# Swapping side chains on a minibinder for homocitrate synthase

The target is the pyruvate carboxyltransferase domain of homocitrate synthase from Sulfolobus acidocaldarius.

Target sequence: VGILDSTLREGEQTPGVVFTTDQRVEIAKALSDIGVQMIEAGHPAVSPDIYEGIRRIIKLKREGVIKSEIVAHSRAVKRDIEVGAEIEADRIAIFYGISDTHLKAKHHTTRDEALRSIAETVSYAKSHGVKVRFTAEDATRADYQYLLEVIKTVRDAGADRVSIADTVGVLYPSRTRELFKDLTSRFPDIEFDIHAHNDLGMAVANVLAAAEGGATIIHTTLNGLGERVGIAPLQVVAAALKYHFGIEVVDLKKLS

Starting binder: SHHFDEKLFNEKEIEVLQVLEMLADDYASNFKKAVKSGKFSQEQVLYAVDVFYELGLTILKRNGIKNPKAYKYLEELKQELRDLVDELFEEQN

The predicted pose of the binder on its target:
């Protein structure tokens, strides 16, 4: 199991947090030096400043300064995918809200129309020769059979990773463990990420449970930055992985 | 900061107890936000204390720690979290 750090994307969704281009680059370098496996470097279609920061991070990756896989955040629209491909991200992470709440309120669509849109955009991203992760936003409130259909759809369209987002922080560890056991057994050709918000304080326990169930990537941010209360904090997750599983996935000395 | 007397513990025990403190601090910080949000009952937040405790027990056992003073310290952390939750909900009134 490894870490994806999303300080530069999820962390920037914290009210009042905006990283300059230079800060974005320096944070990415520090995260890579610590040894995080993946960096979600931002949403490049959002602004020229964010785009430029991500471009510089990718240049550092090509020069061997940054070792982590660089992931670009993307709406399920062709324009965002084209921007992510143009910047040459290692992976494009396409997000779409799949709970009935999000389908109605956010996307104004039906389950079947959403499946077609998701399939089209994942296929489009794959046609650019880039690795694709699909992020099932608000997955923990979604109809489970529909979640299974979404995962099947994105797999068939070419995604090799799916992120399960507990967008409103409602998971508890026993359910999280069983959820990931079921998902990994049904989809052995998909690797699963856990993105857990910390609204009840249980994000660390939930990401450990997800890893026990077969998740291969845990999402973190520095100090747990993120929307509302944020997500699992990097240092706590890293320490917990070492002492719960005996796995040192990042250099703990560099974190302190 | 350290809430325990390090002289009572060996180096491995100290490392593990420091992790338990990091976990407890994360829970406490989020309990303050959870209660302030108005979205959760006291019973729901107290359940998260139980989740912390069970995780702490698992970590102690997986690291082969048998020293009863380490388990007593985990109990103290659990009680501190419960007291914090009770206090936070009283302040809402």
């Amino acid at each position: 199991v490894g870490i994806l750090d999303s300080t530069l994307r999820e962390g920037e969704q914290t009210p009042g947090v905006v990283f300059t281009t230079d800060q974005r680059v320096e944070i990415a370098k520090a995260l890579s030096d610590i040894g995080v496996q993946m960096i979600e470097a931002g949403h490049p279609a959002v602004s020229p400043d964010i785009y430029e920061g991500i471009r510089r991070i990718i240049k550092l990756k090509r020069e061997g300064v940054i070792k982590s896989e660089i992931v670009a955040h993307s709406r399920a629209v062709k324009r965002d995918i084209e921007v992510g491909a143009e910047i040459e991200a290692d992976r494009i992470a396409i997000f779409y809200g799949i709970s009935d709440t999000h389908l109605k309120a956010k996307h104004h669509t039906t389950r079947d129309e959403a499946l077609r849109s998701i399939a089209e955009t994942v296929s489009y991203a794959k046609s650019h020769g880039v690795k694709v992760r699909f992020t099932a936003e608000d997955a923990t409130r979604a109809d489970y059979q529909y979640l299974l259909e979404v995962i099947k759809t994105v797999r068939d369209a070419g995604a090799d990773r799916v992120s399960i987002a507990d967008t409103v922080g409602v998971l508890y560890p026993s359910r999280t463990r069983e959820l990931f056991k079921d998902l990994t057994s049904r989809f052995p050709d998909i690797e699963f990420d856990i993105h857990a918000h910390n609204d009840l304080g249980m994000a660390v326990a939930n990401v450990l449970a997800a890893a026990e169930g077969g998740a291969t990537i845990i999402h973190t941010t520095l100090n747990g930055l993120g929307e509302r209360v944020g997500i699992a904090p990097l240092q706590v997750v890293a320490a917990a992985l070492k002492y719960h599983f005996g796995i040192e996935v990042v250099d703990l000395k560099k974190l302190s | 900061s350290h809430h325990f007397d390090e002289k009572l513990f060996n180096e491995k025990e100290i490392e593990v107890l420091q992790v338990l403190e990091m976990l407890a601090d994360d829970y406490a910080s989020n309990f303050k936000k959870a209660v302030k949000s108005g979205k959760f009952s006291q019973e729901q937040v107290l359940y998260a204390v139980d989740v912390f405790y069970e995780l702490g027990l698992t970590i102690l056992k997986r690291n082969g720690i048998k020293n009863p003073k380490a388990y007593k310290y985990l109990e103290e952390l659990k009680q501190e979290l419960r007291d914090l939750v009770d206090e936070l909900f009283e302040e809402q009134n």

All structures and outcomes here are computed predictions, and none has been measured.

## Trial 1

The binder's Ala48, in its second helix, rests against the target's Met202. True or false: swapping alanine 48 to phenylalanine strengthens predicted binding.

False; it gets far weaker, and no reliable pose emerges. A bulky ring probably cannot fit where a methyl group sits. The starting design remains the parent sequence.

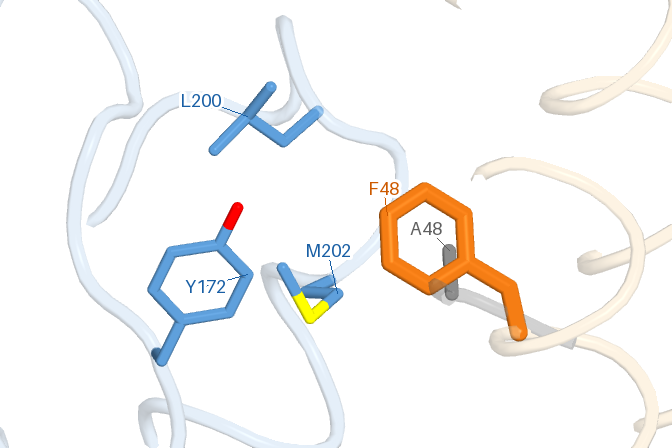
Alanine 48 to phenylalanine near target Tyr172, Leu200 and Met202, with the old side chain gray, the new one orange and target residues blue. Here and below, any dashes link polar atoms that lie close in one sampled model; some don't hold up in repeat predictions, and the text doesn't count them.

## Trial 2

In the same helix, Val51 touches the target's Pro173 and Met202, and Ile59 touches its His244. Would swapping valine 51 to methionine and isoleucine 59 to serine hurt the binder's grip?

Yes, predicted binding weakens sharply, with no trustworthy pose. Methionine may crowd its site, or serine may give up useful nonpolar contact. Both are dropped.

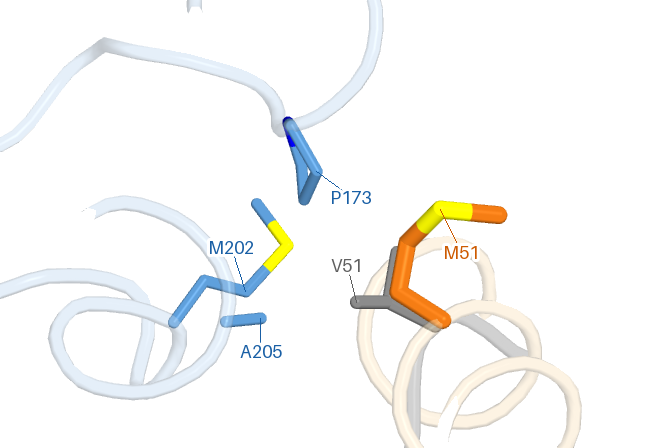
Valine 51 to methionine, with target Pro173, Met202 and Ala205.

## Trial 3

The binder's Arg62 forms a salt bridge with the target's Glu212, and both lies against and hydrogen-bonds to its His244. Is the arginine 62 to lysine variant a stronger binder?

No, it is predicted to bind about as well, so arginine stays. Lysine keeps only the packing on His244, which Ile59 stops touching. The salt bridge and hydrogen bonds seem dispensable here.

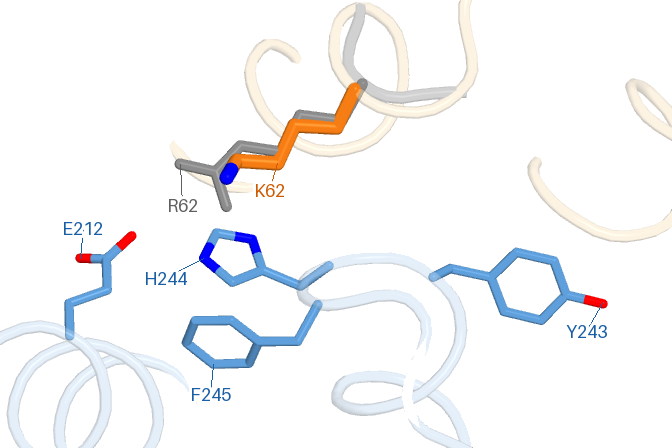
Arginine 62 to lysine, with target Glu212, Tyr243, His244 and Phe245.

## Trial 4

The binder's Ile59 leans on the target's His244. Compare the isoleucine 59 to leucine variant with the parent sequence: which is predicted to bind more tightly?

The variant, which becomes the parent sequence. Leucine reaches Tyr243 as well as His244, although the binder's Thr58 loses contact with His244 and Arg62 loses a hydrogen bond to it. Branching farther from the backbone may suit the two rings better.

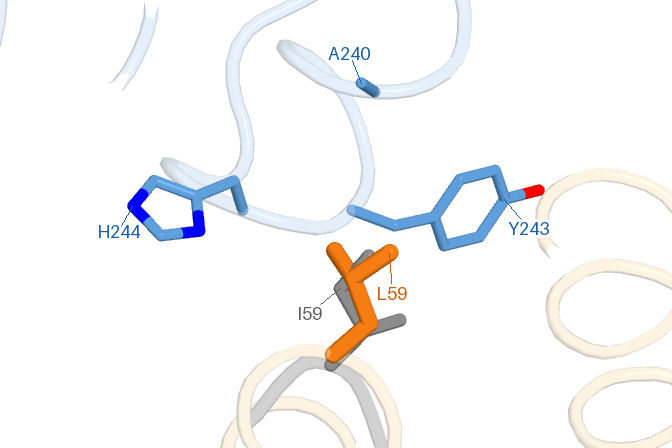
Isoleucine 59 to leucine, with target Ala240, Tyr243 and His244.

## Trial 5

Lys33, in the binder's first helix, touches the target's Val229, while Arg62 engages its Glu212 and His244. True or false: swapping lysine 33 to arginine and arginine 62 to glutamate strengthens predicted binding.

False; it gets weaker, and neither swap is kept. Arg33 still touches Val229, but Glu62 offers only a hydrogen bond to His244. Negative charge near Glu212 is a plausible cause, though this pair cannot establish it.

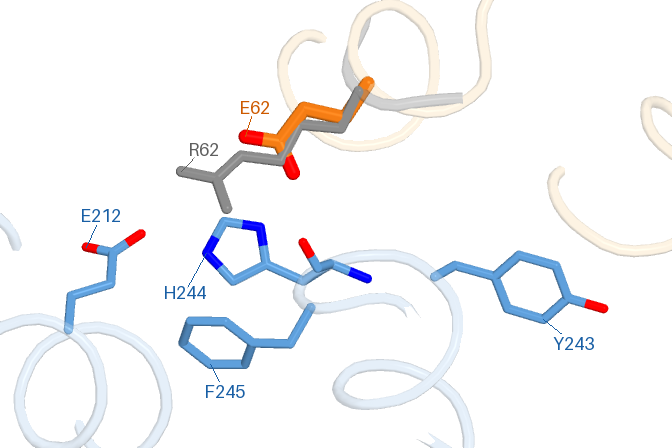
Arginine 62 to glutamate, with target Glu212, Tyr243, His244 and Phe245.

## Trial 6

Asp26, in the binder's first helix, hydrogen-bonds to the target's Asn198 and sits against its Pro233. Would swapping aspartate 26 to tyrosine hurt the grip?

Yes, predicted binding falls steeply and no dependable pose is found. The ring may be too large for this spot, so aspartate stays.

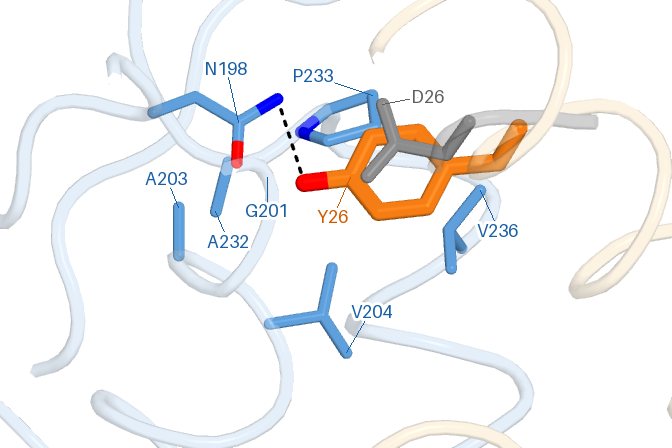
Aspartate 26 to tyrosine, with target residues including Asn198, Val204 and Pro233.

## Trial 7

The binder's Asn63 lies against the target's Tyr243 and hydrogen-bonds to its backbone. Is the asparagine 63 to glutamine variant a stronger binder?

No, it is predicted to be weaker and is set aside. Glutamine keeps both interactions, while the binder's Lys12 loses touch with Tyr243. The longer side chain may shift the fit, but the contacts explain little.

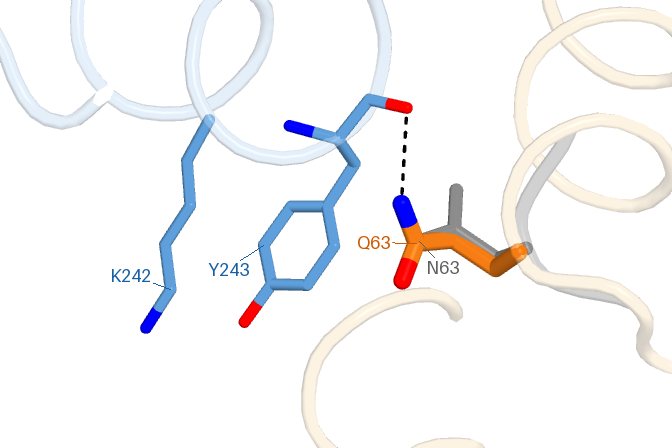
Asparagine 63 to glutamine, with target Lys242 and Tyr243.

## Trial 8

Glu15, in the binder's first helix, touches and hydrogen-bonds to the target's Tyr243, as Asn63 does. Compare the parent sequence with a variant swapping glutamate 15 to tyrosine and asparagine 63 to glutamine: which binds more tightly?

The parent sequence, by a wide predicted margin. Tyr15 touches Tyr243 without a hydrogen bond, Gln63 keeps its contacts, and Lys12 again loses its own. Since Gln63 alone costs less, Tyr15 probably adds to the harm.

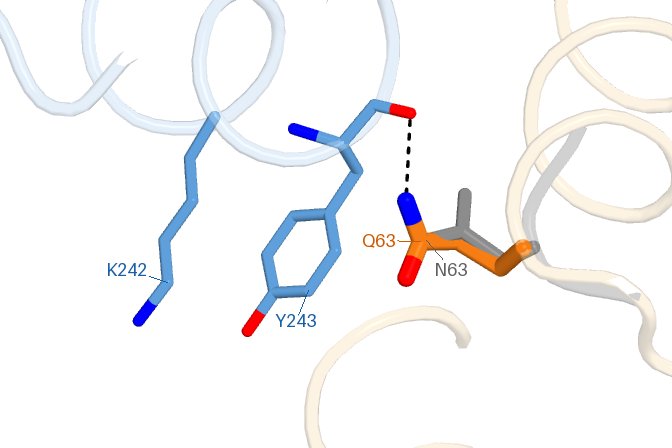
Asparagine 63 to glutamine in the double variant, with target Lys242 and Tyr243.

## Trial 9

The binder's Arg62 pairs with the target's Glu212 and contacts its His244. True or false: swapping only arginine 62 to glutamate strengthens predicted binding.

False; it gets weaker, and arginine stays. Glu62 merely grazes Tyr243 and His244. Lysine loses the salt bridge without a penalty, so the likelier problem is repulsion from Glu212, which could also explain trial 5.

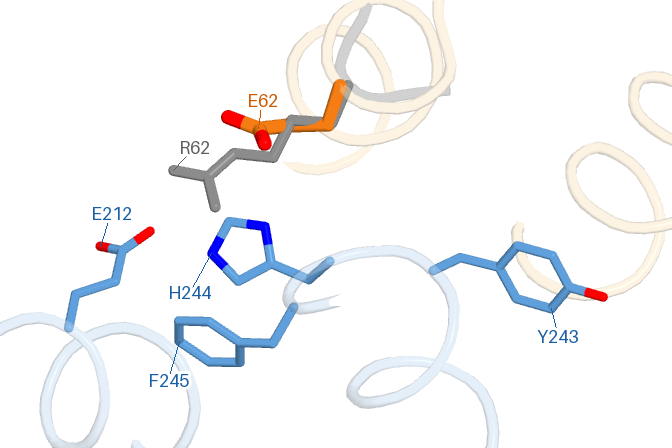
Arginine 62 to glutamate alone, with target Glu212, Tyr243, His244 and Phe245.

## Trial 10

Asn30, in the binder's first helix, touches the target's Asn198 and Gly201; Tyr47, in the second, touches its Tyr172 and Met202. Would swapping asparagine 30 to aspartate and tyrosine 47 to methionine hurt the grip?

Yes, predicted binding is much weaker, so both are dropped. Asp30 gains a hydrogen bond to Asn198, while Met47 reaches only Tyr172. Either the lost ring or the new charge near the target's Asp199 could be responsible.

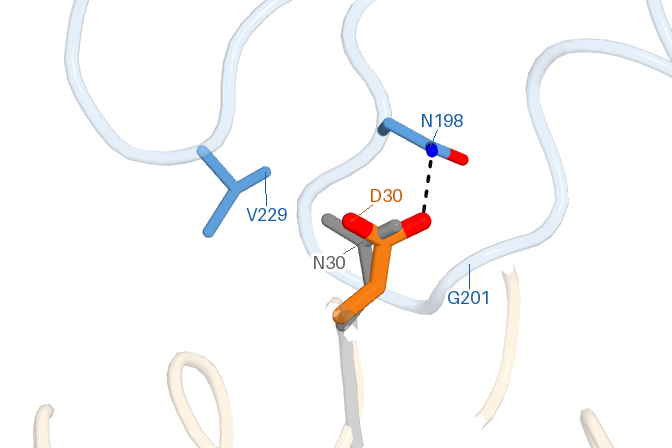
Asparagine 30 to aspartate, with target Asn198, Gly201 and Val229.

## Trial 11

Lys39, in a binder loop, sits near the target's like-charged Arg228, and Val45, in the second helix, only brushes its Leu200. Does swapping lysine 39 to arginine and valine 45 to tyrosine make a stronger binder?

Yes, it is predicted to be stronger and becomes the parent sequence. Arg39, still near Arg228, forms a salt bridge with Asp199 and hydrogen-bonds to Val168's backbone. Tyr45 lies against Leu200 and hydrogen-bonds to Asp199's backbone, and the binder's Phe40 now reaches Val170. The longer reach of either new side chain may help anchor these target loops.

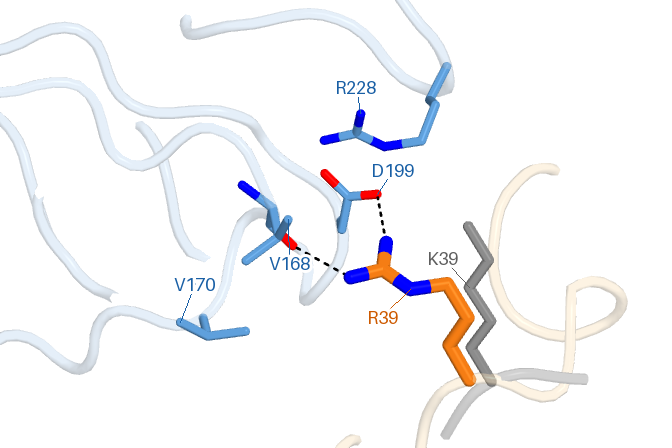
Lysine 39 to arginine, with target Val168, Val170, Asp199 and Arg228.

## Trial 12

The binder's Asp26 now touches just the target's Pro233, and Asn63 still holds its Tyr243. Compare the parent sequence with a variant swapping aspartate 26 to tyrosine and asparagine 63 to glutamine: which binds more tightly?

The parent sequence is predicted to, by far. Gln63 keeps its contacts, and Tyr26 touches Asn198, Val204 and Pro233, hydrogen-bonding to Asn198 and Ile231's backbone. The binder's Tyr27 gains a hydrogen bond to Gly201's backbone but loses Met202, and its Met22 loses Ala239. The ring may displace its neighbors, though each swap has already proved costly alone.

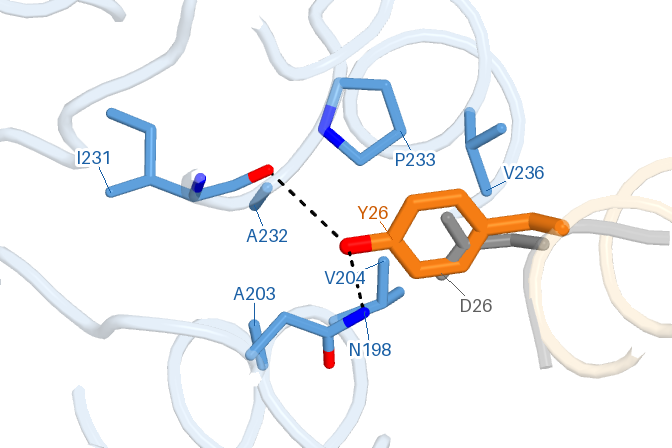
Aspartate 26 to tyrosine, with target residues including Asn198, Val204, Ile231 and Pro233.

## Trial 13

The binder's Lys33 touches the target's Val229, and Leu55, in the second helix, rests on its Ala205 and Leu208. True or false: swapping lysine 33 to arginine and leucine 55 to lysine strengthens predicted binding.

False; it gets far weaker, with no credible pose, and neither swap is kept. Burying a charge on that nonpolar patch is the likely cause, although Lys55 is not tested alone.

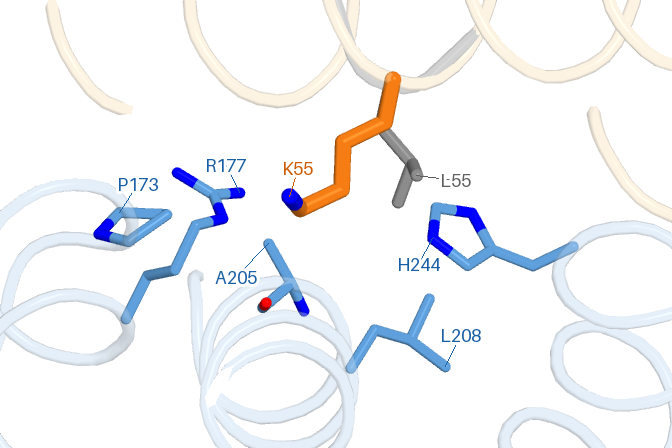
Leucine 55 to lysine, laid onto the parent sequence's pose, with target Pro173, Arg177, Ala205, Leu208 and His244.

## Trial 14

The binder's Asn30 now touches the target's Asn198 and Val229, and Tyr47 touches its Tyr172. Would swapping asparagine 30 to serine and tyrosine 47 to phenylalanine hurt the grip?

No, it is predicted to improve it, giving a new parent sequence. Ser30 hydrogen-bonds to the backbones of Asn198 and Gly201, and Phe47 contacts both Tyr172 and Met202. A small hydroxyl may suit the exposed backbone and a plain ring the nonpolar surface, but their contributions cannot be separated.

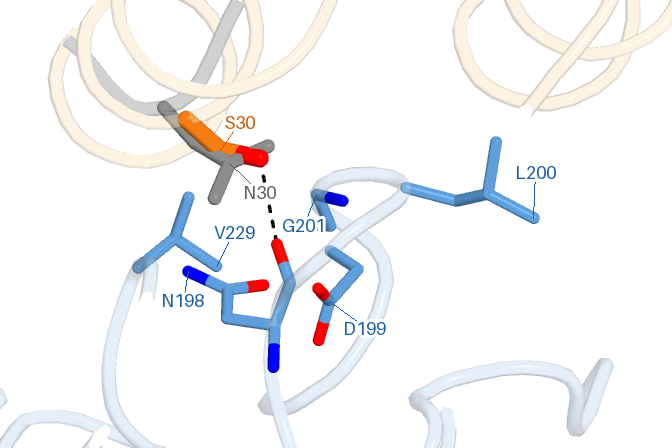
Asparagine 30 to serine, with target Asn198, Asp199, Leu200, Gly201 and Val229.

## Trial 15

The binder's Arg39 engages the target's Val168 and Asp199, and Arg62 its Glu212 and His244. Does swapping arginine 39 to lysine and arginine 62 to lysine make a stronger binder?

No, predicted binding is about the same, so both arginines stay. Lys39 keeps the Asp199 salt bridge without the Val168 hydrogen bond, and Lys62 only rests on His244. This hints that Tyr45 matters more than Arg39 in trial 11.

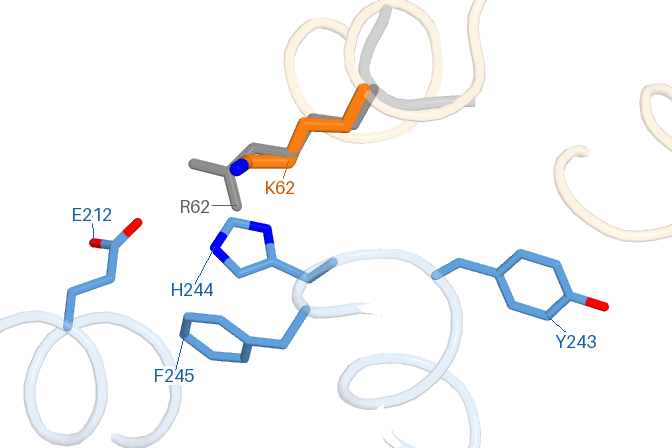
Arginine 62 to lysine, with target Glu212, Tyr243, His244 and Phe245.

## What does this target want from a binder?

The best design carries Ser30, Arg39, Tyr45, Phe47 and Leu59, and is predicted to bind far better than the start.

Final binder: SHHFDEKLFNEKEIEVLQVLEMLADDYASSFKKAVKSGRFSQEQYLFAVDVFYELGLTLLKRNGIKNPKAYKYLEELKQELRDLVDELFEEQN

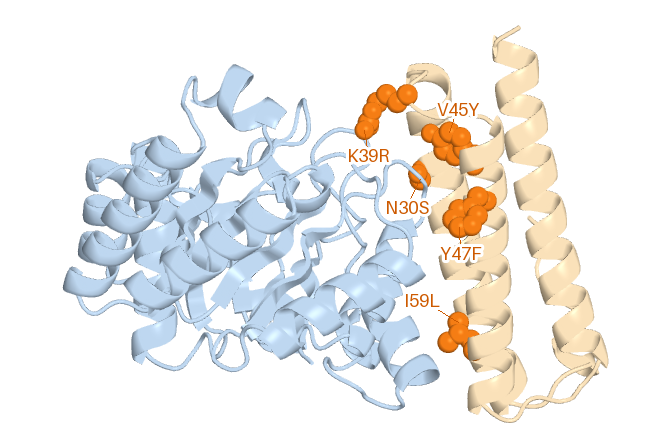
The final complex, with the target pale blue, the binder pale orange and side chains differing from the start as orange spheres.

The predictions favor a closely fitted nonpolar core. The binder's Phe47, Ala48 and Val51 gather around the target's Met202, Leu55 covers Ala205 and Leu208, and Leu59 meets Tyr243 and His244. The binder's Val19, Met22 and Leu23, never varied, cover the target's Val204, Val236 and Ala239.

Along the target loop from Asn198 to Gly201, the favored design uses the binder's small polar Asp26 and Ser30, the longer reach of Tyr45, and a positive residue at 39. At the other end, the predictions favor binder Glu15 and Asn63 against the target's Tyr243, and arginine or lysine at 62.

They disfavor bulky rings at binder positions 26 and 48, glutamate at 62 and glutamine at 63. Tyrosine at 15 and lysine at 55 also look worth avoiding, though each appears only alongside another swap.